Swaps in an antibody Fv against an AMP-binding enzyme

The target was an AMP-binding enzyme from Providencia vermicola, possibly a single domain of it.

Target sequence: MESLLIDHPSIKDVSVVGIPDYLLGEKIKAYIITFSEEILTLQQIRKYLLDKSVVWHKLPDQIEVVSSFEYTLVGKINKKAIR

Starting Fv, numbered sequentially along each chain: VH: EVQLVESGGGLVQPGGSLRLSCVASGFTFSASEMNWVRQAPGKGLEWLSYINSGGEVTYYADSVKGRFTISRDNAKNSMYLQMNSLRAEDTAVYYCVRYDYDPEVSPTYKFFGSWGQGTLVTVSS VL: DIVMTQSPLSLPVTPGEPASISCRSSQSLLDDGDNYLDWYLQKPGQSPQLLIYLVSNRYSGVPDRFSGSGSGTDFTLKISRVEAEDVGVYYCMQSYSEPTFGQGTRLEIK

This is the structural model for those sequences.
Amino acid sequence: MESLLIDHPSIKDVSVVGIPDYLLGEKIKAYIITFSEEILTLQQIRKYLLDKSVVWHKLPDQIEVVSSFEYTLVGKINKKAIR
Amino acid sequence: EVQLVESGGGLVQPGGSLRLSCVASGFTFSASEMNWVRQAPGKGLEWLSYINSGGEVTYYADSVKGRFTISRDNAKNSMYLQMNSLRAEDTAVYYCVRYDYDPEVSPTYKFFGSWGQGTLVTVSS
Amino acid sequence: DIVMTQSPLSLPVTPGEPASISCRSSQSLLDDGDNYLDWYLQKPGQSPQLLIYLVSNRYSGVPDRFSGSGSGTDFTLKISRVEAEDVGVYYCMQSYSEPTFGQGTRLEIK
């Protein structure tokens, strides 16, 4: 999924992680850095991925546009991004 | 006791409009992803539309895209299907369907586990 | 669109005998070890109900006489010993992409 998202013209960097969810056990969340102040919506990202033949059940449940990533040894919350 | 109750079906002329409702109870509706599925009399099942828990993501089958609009009101535990430009081939029982899951087997896999009783829409001159 | 093709479309069965229903998809449903294929049963006068998900997992309350198998484009639902309560229409459905159903297989007691 990350490799497909990084090919999107508006996406500078991306980190896809699993987030604990009480009902599903896990939700898929994409943290996204964009090249500009473009607004990317969950609908747009899901449509892009569907057009790339991503399986229906592997589409992100949530996205968050961020300015940088943080990385921890215990788990992946965000890819490394130093501020 | 998951319950899904569809309403708003009836007889309508071709080119007309109709709005279906689905009222939910027995679960946290605002956390659930929802679908519409229809079945023409004596025919098979056809998935029509999807809406995520927040309502910001929707999908439509090609057969209804541009004519039907799915929506939800989480405060009223309700989902809707606005049907415009109705055609004879839209005659069907319309089911409100919740995505269910089995957290013991798969953390992310969803299936059509909860169905309403359906509401009949007849499009006829 | 992924087209799902079932056979047979009509399946008369003597009670106590086995039954088998085939489902074929127009493209592979396999992704990363999982095949996104489910089976539903619609009993007369009822809404559809889930039988089996991810090819072979029986949903809660489904008797063990129901089993599913297959991979890629070819899938099978088997009933080891048909009972009168098994009468209805069986649908396969793919969820690899936007969901599509097979035409249905009507199981009848003869």

Every structure and every effect on binding described here was predicted by computation, not measured.

1. The first design had methionine in place of heavy-chain Pro107 and lysine in place of light-chain Asp32. Judged against the starting Fv, the initial reference, its predicted hold on the target was looser. Methionine kept proline's contact with target Glu26 and also reached Gly25. Lysine, however, gave up aspartate's salt bridge to target Lys58 and hardly met that residue. The charge reversal was a plausible cause, although neither swap was tested alone.

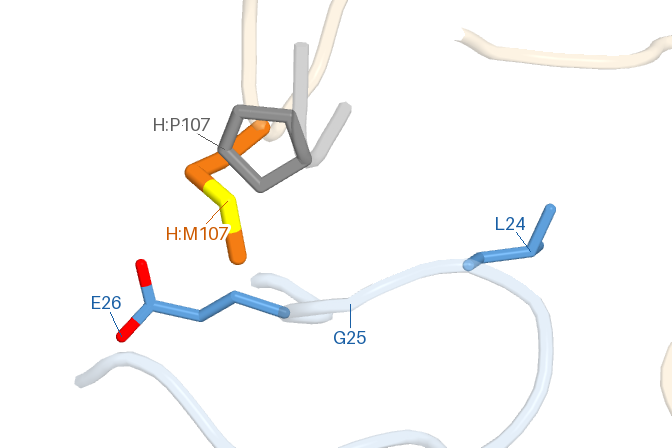
Methionine in place of heavy-chain Pro107 near target Leu24, Gly25 and Glu26, with the old side chain gray, the new one orange and the target blue. Throughout, dashed lines are the polar contacts of just the one model drawn; a bond that most other predictions lack is treated as absent in the text.

2. Arginine in place of heavy-chain Lys110 was examined next, and predicted binding was enhanced by it. Lysine had paired with target Asp61 but lay close to the like charge of Arg46. Arginine kept the salt bridge without that close approach, lay against target Leu24 and His57, and hydrogen-bonded to His57 through both its backbone and its side chain. Its longer reach and broad guanidinium group probably allowed this. Nearby, heavy-chain Thr108 gained a backbone hydrogen bond to target Leu24, and heavy-chain Tyr59 took over Tyr50's bond to target Arg46. This design became the reference.

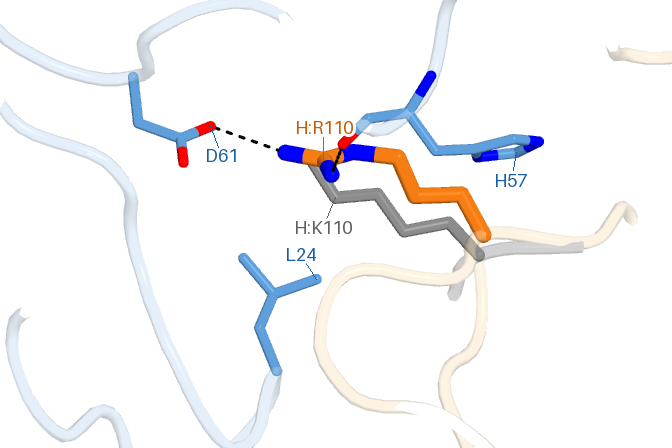
Arginine in place of heavy-chain Lys110, with target Leu24, His57 and Asp61.

3. For serine in place of heavy-chain Tyr50, the predicted result was much poorer binding. The tyrosine ring had rested against target Trp56, which the short serine only grazed. Heavy-chain Pro103 and Thr108 also lost their contacts with target Leu24 and Glu26. The ring thus appeared both to cover the tryptophan and to help seat the rest of the interface.

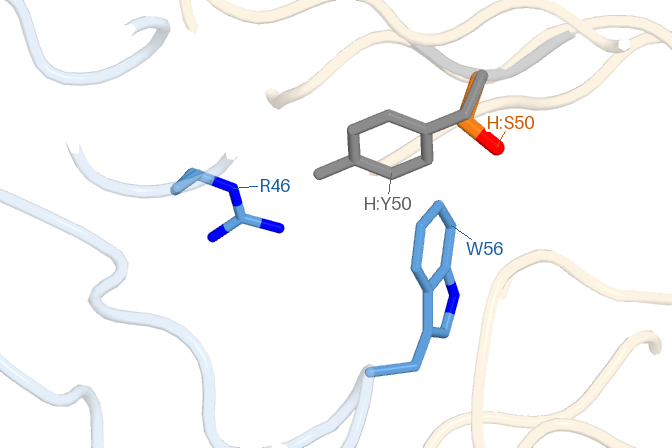
Serine in place of heavy-chain Tyr50, with target Arg46 and Trp56.

4. With glutamine in place of heavy-chain Tyr101, the modelled complex showed impaired binding. Tyrosine had spanned target Leu23 and Leu24, whereas glutamine reached only Leu24, and heavy-chain Pro103 and Thr108 lost their contacts with that residue. A flexible polar amide was presumably a poorer cover for these leucines than an aromatic ring.

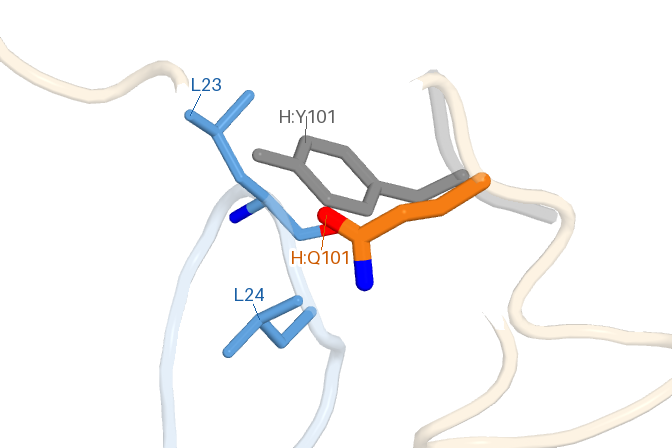
Glutamine in place of heavy-chain Tyr101, with target Leu23 and Leu24.

5. With aspartate in place of light-chain Ser95, predicted binding was worse than that of the reference. Aspartate kept serine's packing and hydrogen bonds with target His57, so the local contacts did not explain the result. The backbone bond between heavy-chain Thr108 and target Leu24 was lost, and partly burying a charge may also have carried a cost.

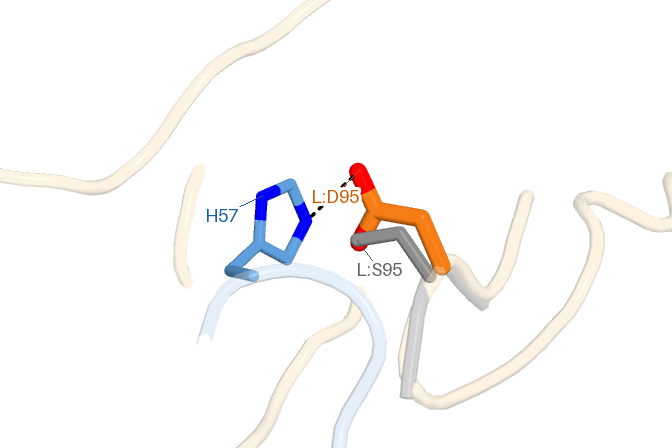
Aspartate in place of light-chain Ser95, with target His57.

6. The Fv with arginine in place of light-chain Tyr96 was expected to bind more avidly than the reference. Like tyrosine, arginine lay against target Val55 and kept a backbone-to-backbone hydrogen bond with Trp56. It also donated a hydrogen bond to the backbone of target Ser53. Its aliphatic stem apparently stood in for the ring while its tip found a new polar partner. This design became the reference.

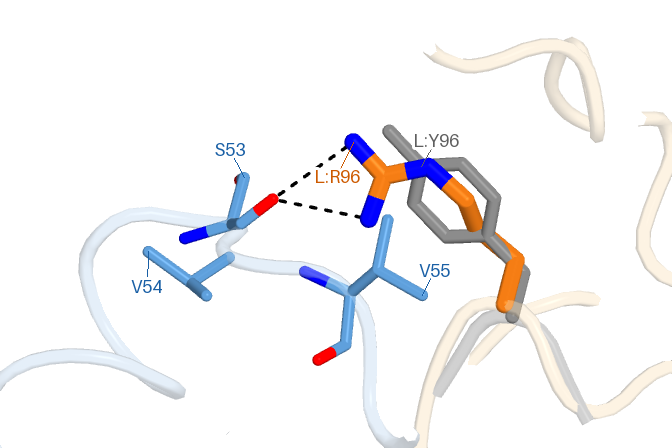
Arginine in place of light-chain Tyr96, with target Ser53, Val54 and Val55.

7. With lysine back in place of heavy-chain Arg110, the predicted hold on the target was looser than the reference's. Lysine still touched target His57 and bonded to it through its own backbone, but lost the side-chain bond to His57, the packing on Leu24 and, this time, the salt bridge to Asp61. It again sat near target Arg46, and heavy-chain Thr108 let go of target Leu24 and Glu26. Positive charge alone was evidently not enough.

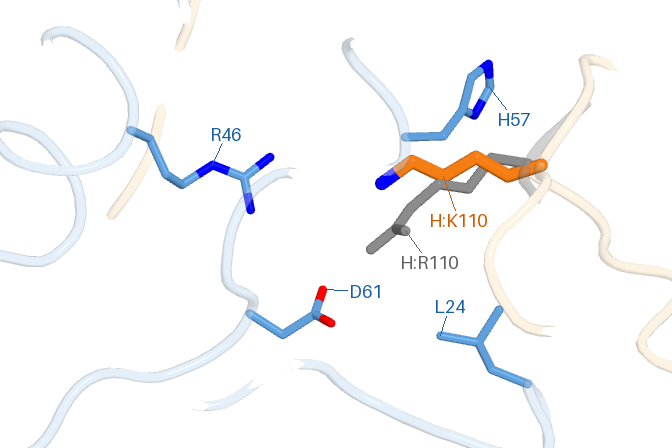
Lysine in place of heavy-chain Arg110, with target Leu24, Arg46, His57 and Asp61.

8. Leucine in place of heavy-chain Ala31 was then examined, and computed binding was essentially unaffected. Alanine had only brushed target Tyr22 and Leu23, and leucine only brushed Leu23. At this edge of the interface, the extra bulk seemed to find no surface to bury. Alanine was retained.

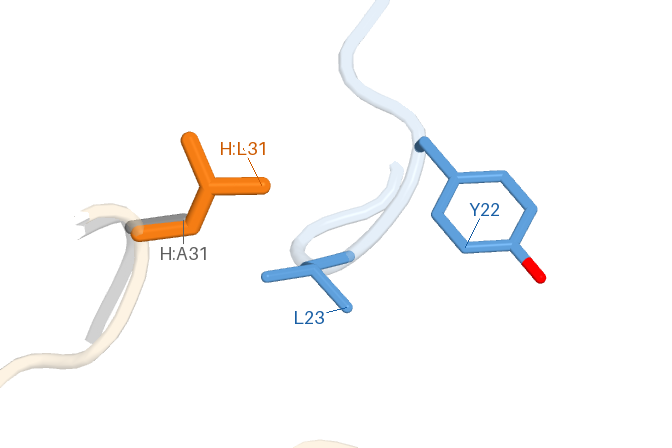
Leucine in place of heavy-chain Ala31, with target Tyr22 and Leu23.

9. For leucine in place of heavy-chain Tyr109 together with tyrosine in place of heavy-chain Arg110, the prediction was far poorer binding. The complex could not be modelled with confidence, so no new contacts could be assigned. Both original residues had lain against target His57, and arginine had supplied a salt bridge to Asp61 that neutral tyrosine could not form. How much each swap contributed remained unknown.

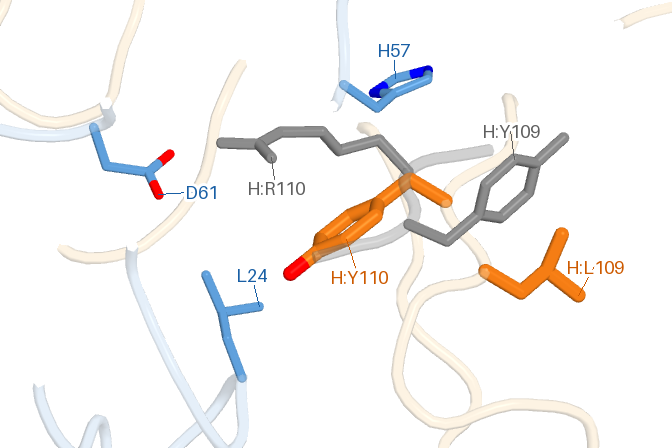
Tyrosine in place of heavy-chain Arg110 and leucine in place of heavy-chain Tyr109, with target Leu24, His57 and Asp61.

10. With glycine in place of heavy-chain Thr108 and proline in place of light-chain Glu98, the modelled complex showed improved binding. Glycine gave up threonine's packing on target Glu26 and Ile28 but kept the backbone bond to Leu24. Heavy-chain Pro103 shifted from target Leu24 to Leu23, and heavy-chain Pro107 met target Gly25. The new light-chain proline touched target Leu50 and Trp56, as glutamate had. Glycine may have let its loop settle, and proline may have suited a nonpolar patch better than a carboxylate, but their effects were not separated. Both were carried into the new reference.

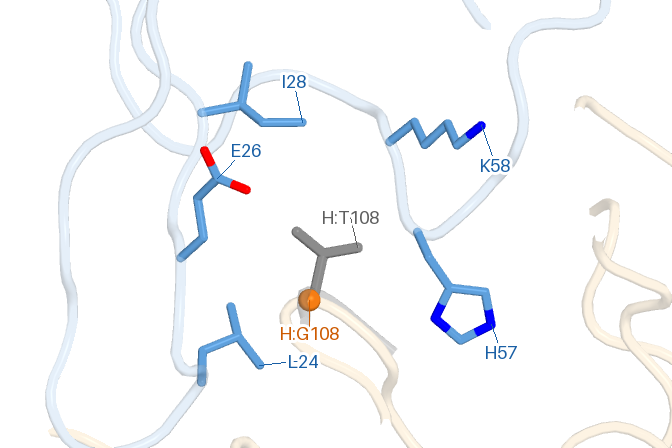
Glycine in place of heavy-chain Thr108, with target Leu24, Glu26, Ile28, His57 and Lys58.

11. With glutamate in place of heavy-chain Tyr109 and phenylalanine in place of light-chain Tyr36, predicted binding was worse than that of the reference. Glutamate traded ring packing on target His57 for a hydrogen bond, while phenylalanine kept target Val55 but no longer reached His57. Heavy-chain Arg110 and light-chain Ser95 lost the bonds from their backbones to that histidine, and light-chain Asp32 lost its salt bridge to target Lys58. Together, the swaps seemed to loosen the enclosure around His57.

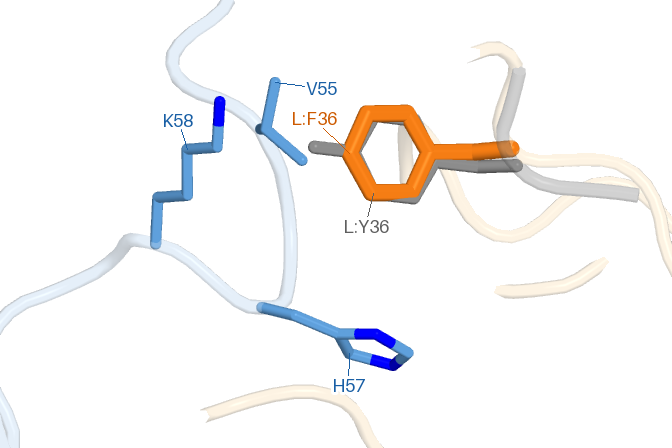
Phenylalanine in place of light-chain Tyr36, with target Val55, His57 and Lys58.

12. The Fv with alanine in place of heavy-chain Arg110 was expected to bind less avidly than the reference. Alanine scarcely reached target His57, and arginine's hydrogen bonds, Leu24 contact and Asp61 salt bridge all disappeared. Taken with the lysine designs, this suggested that the site rewarded arginine's combination of length, charge and hydrogen-bond donors.

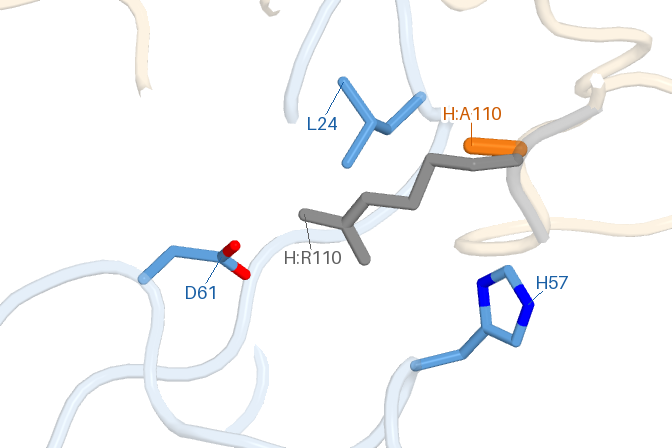
Alanine in place of heavy-chain Arg110, with target Leu24, His57 and Asp61.

13. With glutamate in place of light-chain Asp31, the predicted hold on the target was neither firmer nor looser than the reference's. The longer acid still lay against target Val55 but lost the salt bridge to Lys58. That bridge may have mattered little while light-chain Asp32 paired with the same lysine. Aspartate was retained.

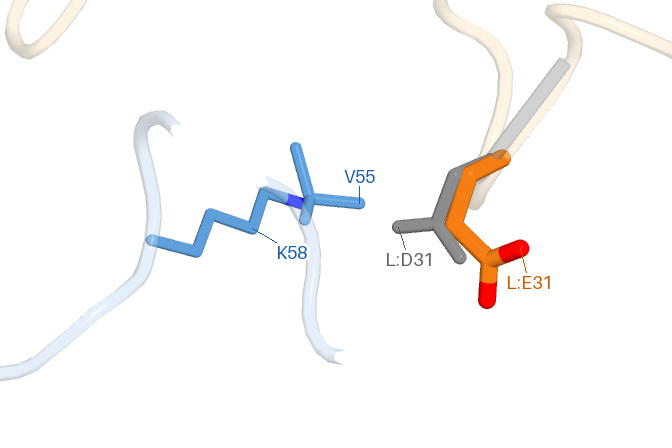
Glutamate in place of light-chain Asp31, with target Val55 and Lys58.

14. Tryptophan in place of heavy-chain Tyr99 was examined, and predicted binding was diminished by it. Tyrosine had hydrogen-bonded to target Trp56, whereas the larger ring made only glancing contact, and light-chain Pro99 lost its packing on Trp56 as well. The position appeared to need a well-placed hydroxyl more than added aromatic surface.

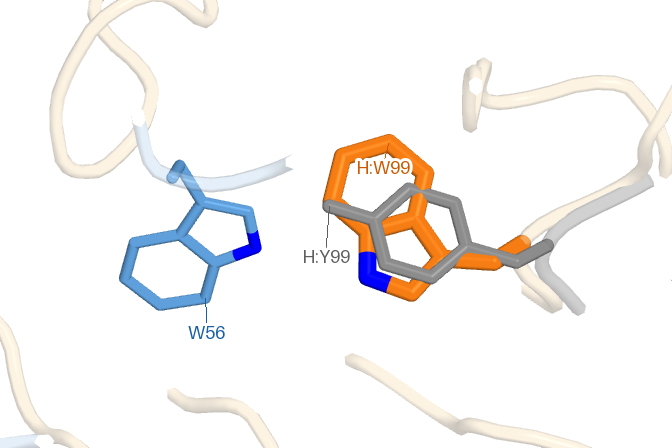
Tryptophan in place of heavy-chain Tyr99, with target Trp56.

15. For leucine in place of light-chain Ser97, the predicted result was binding about unchanged. Serine had merely skirted target Trp56. Leucine rested against target Ser53, and heavy-chain Glu56 regained a contact with target Leu42, but these peripheral contacts apparently added little. Serine was retained.

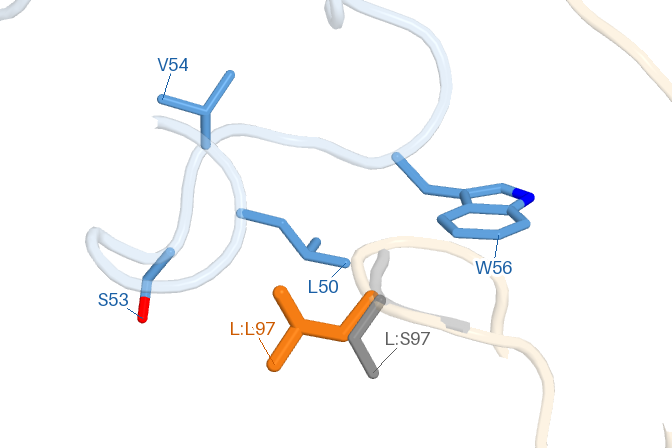
Leucine in place of light-chain Ser97, with target Leu50, Ser53, Val54 and Trp56.

Design 10 was the best overall, with a confidently modelled interface and far better predicted binding than the starting Fv. It carried heavy-chain Gly108 and Arg110 and light-chain Arg96 and Pro98.

Final sequence: VH: EVQLVESGGGLVQPGGSLRLSCVASGFTFSASEMNWVRQAPGKGLEWLSYINSGGEVTYYADSVKGRFTISRDNAKNSMYLQMNSLRAEDTAVYYCVRYDYDPEVSPGYRFFGSWGQGTLVTVSS VL: DIVMTQSPLSLPVTPGEPASISCRSSQSLLDDGDNYLDWYLQKPGQSPQLLIYLVSNRYSGVPDRFSGSGSGTDFTLKISRVEAEDVGVYYCMQSRSPPTFGQGTRLEIK

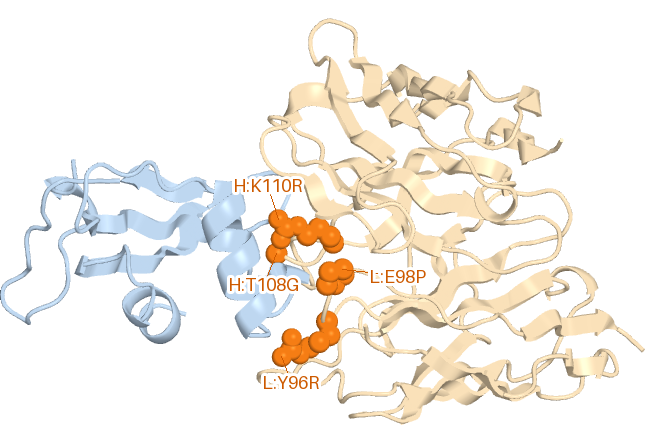
The whole final complex, with the target pale blue, the Fv pale orange and side chains that differ from the start as orange spheres.

The predictions favored a binder built around target Trp56 and His57. Trp56 called for the ring of heavy-chain Tyr50 and the hydroxyl of heavy-chain Tyr99, within a lining of heavy-chain Trp47 and Tyr59 and light-chain Pro98 and Pro99. His57 was best served by neutral light-chain Ser95, flanking tyrosines at heavy-chain 109 and light-chain 36, and heavy-chain Arg110, which also paired with target Asp61.

Around that core, the models preferred an aromatic ring at heavy-chain 101 over target Leu23 and Leu24, and arginine at light-chain 96 to reach the backbone of target Ser53. The best design also kept a backbone bond from heavy-chain 108 to target Leu24 and acidic light-chain residues facing target Lys58.

The predictions argued against shrinking heavy-chain Tyr50, enlarging heavy-chain Tyr99, replacing heavy-chain Arg110 or putting an acid at light-chain 95. On the weaker evidence of paired swaps, they also discouraged a positive charge facing target Lys58 and changes to the tyrosines beside His57. Added hydrophobic bulk at heavy-chain 31 or light-chain 97 brought no predicted gain.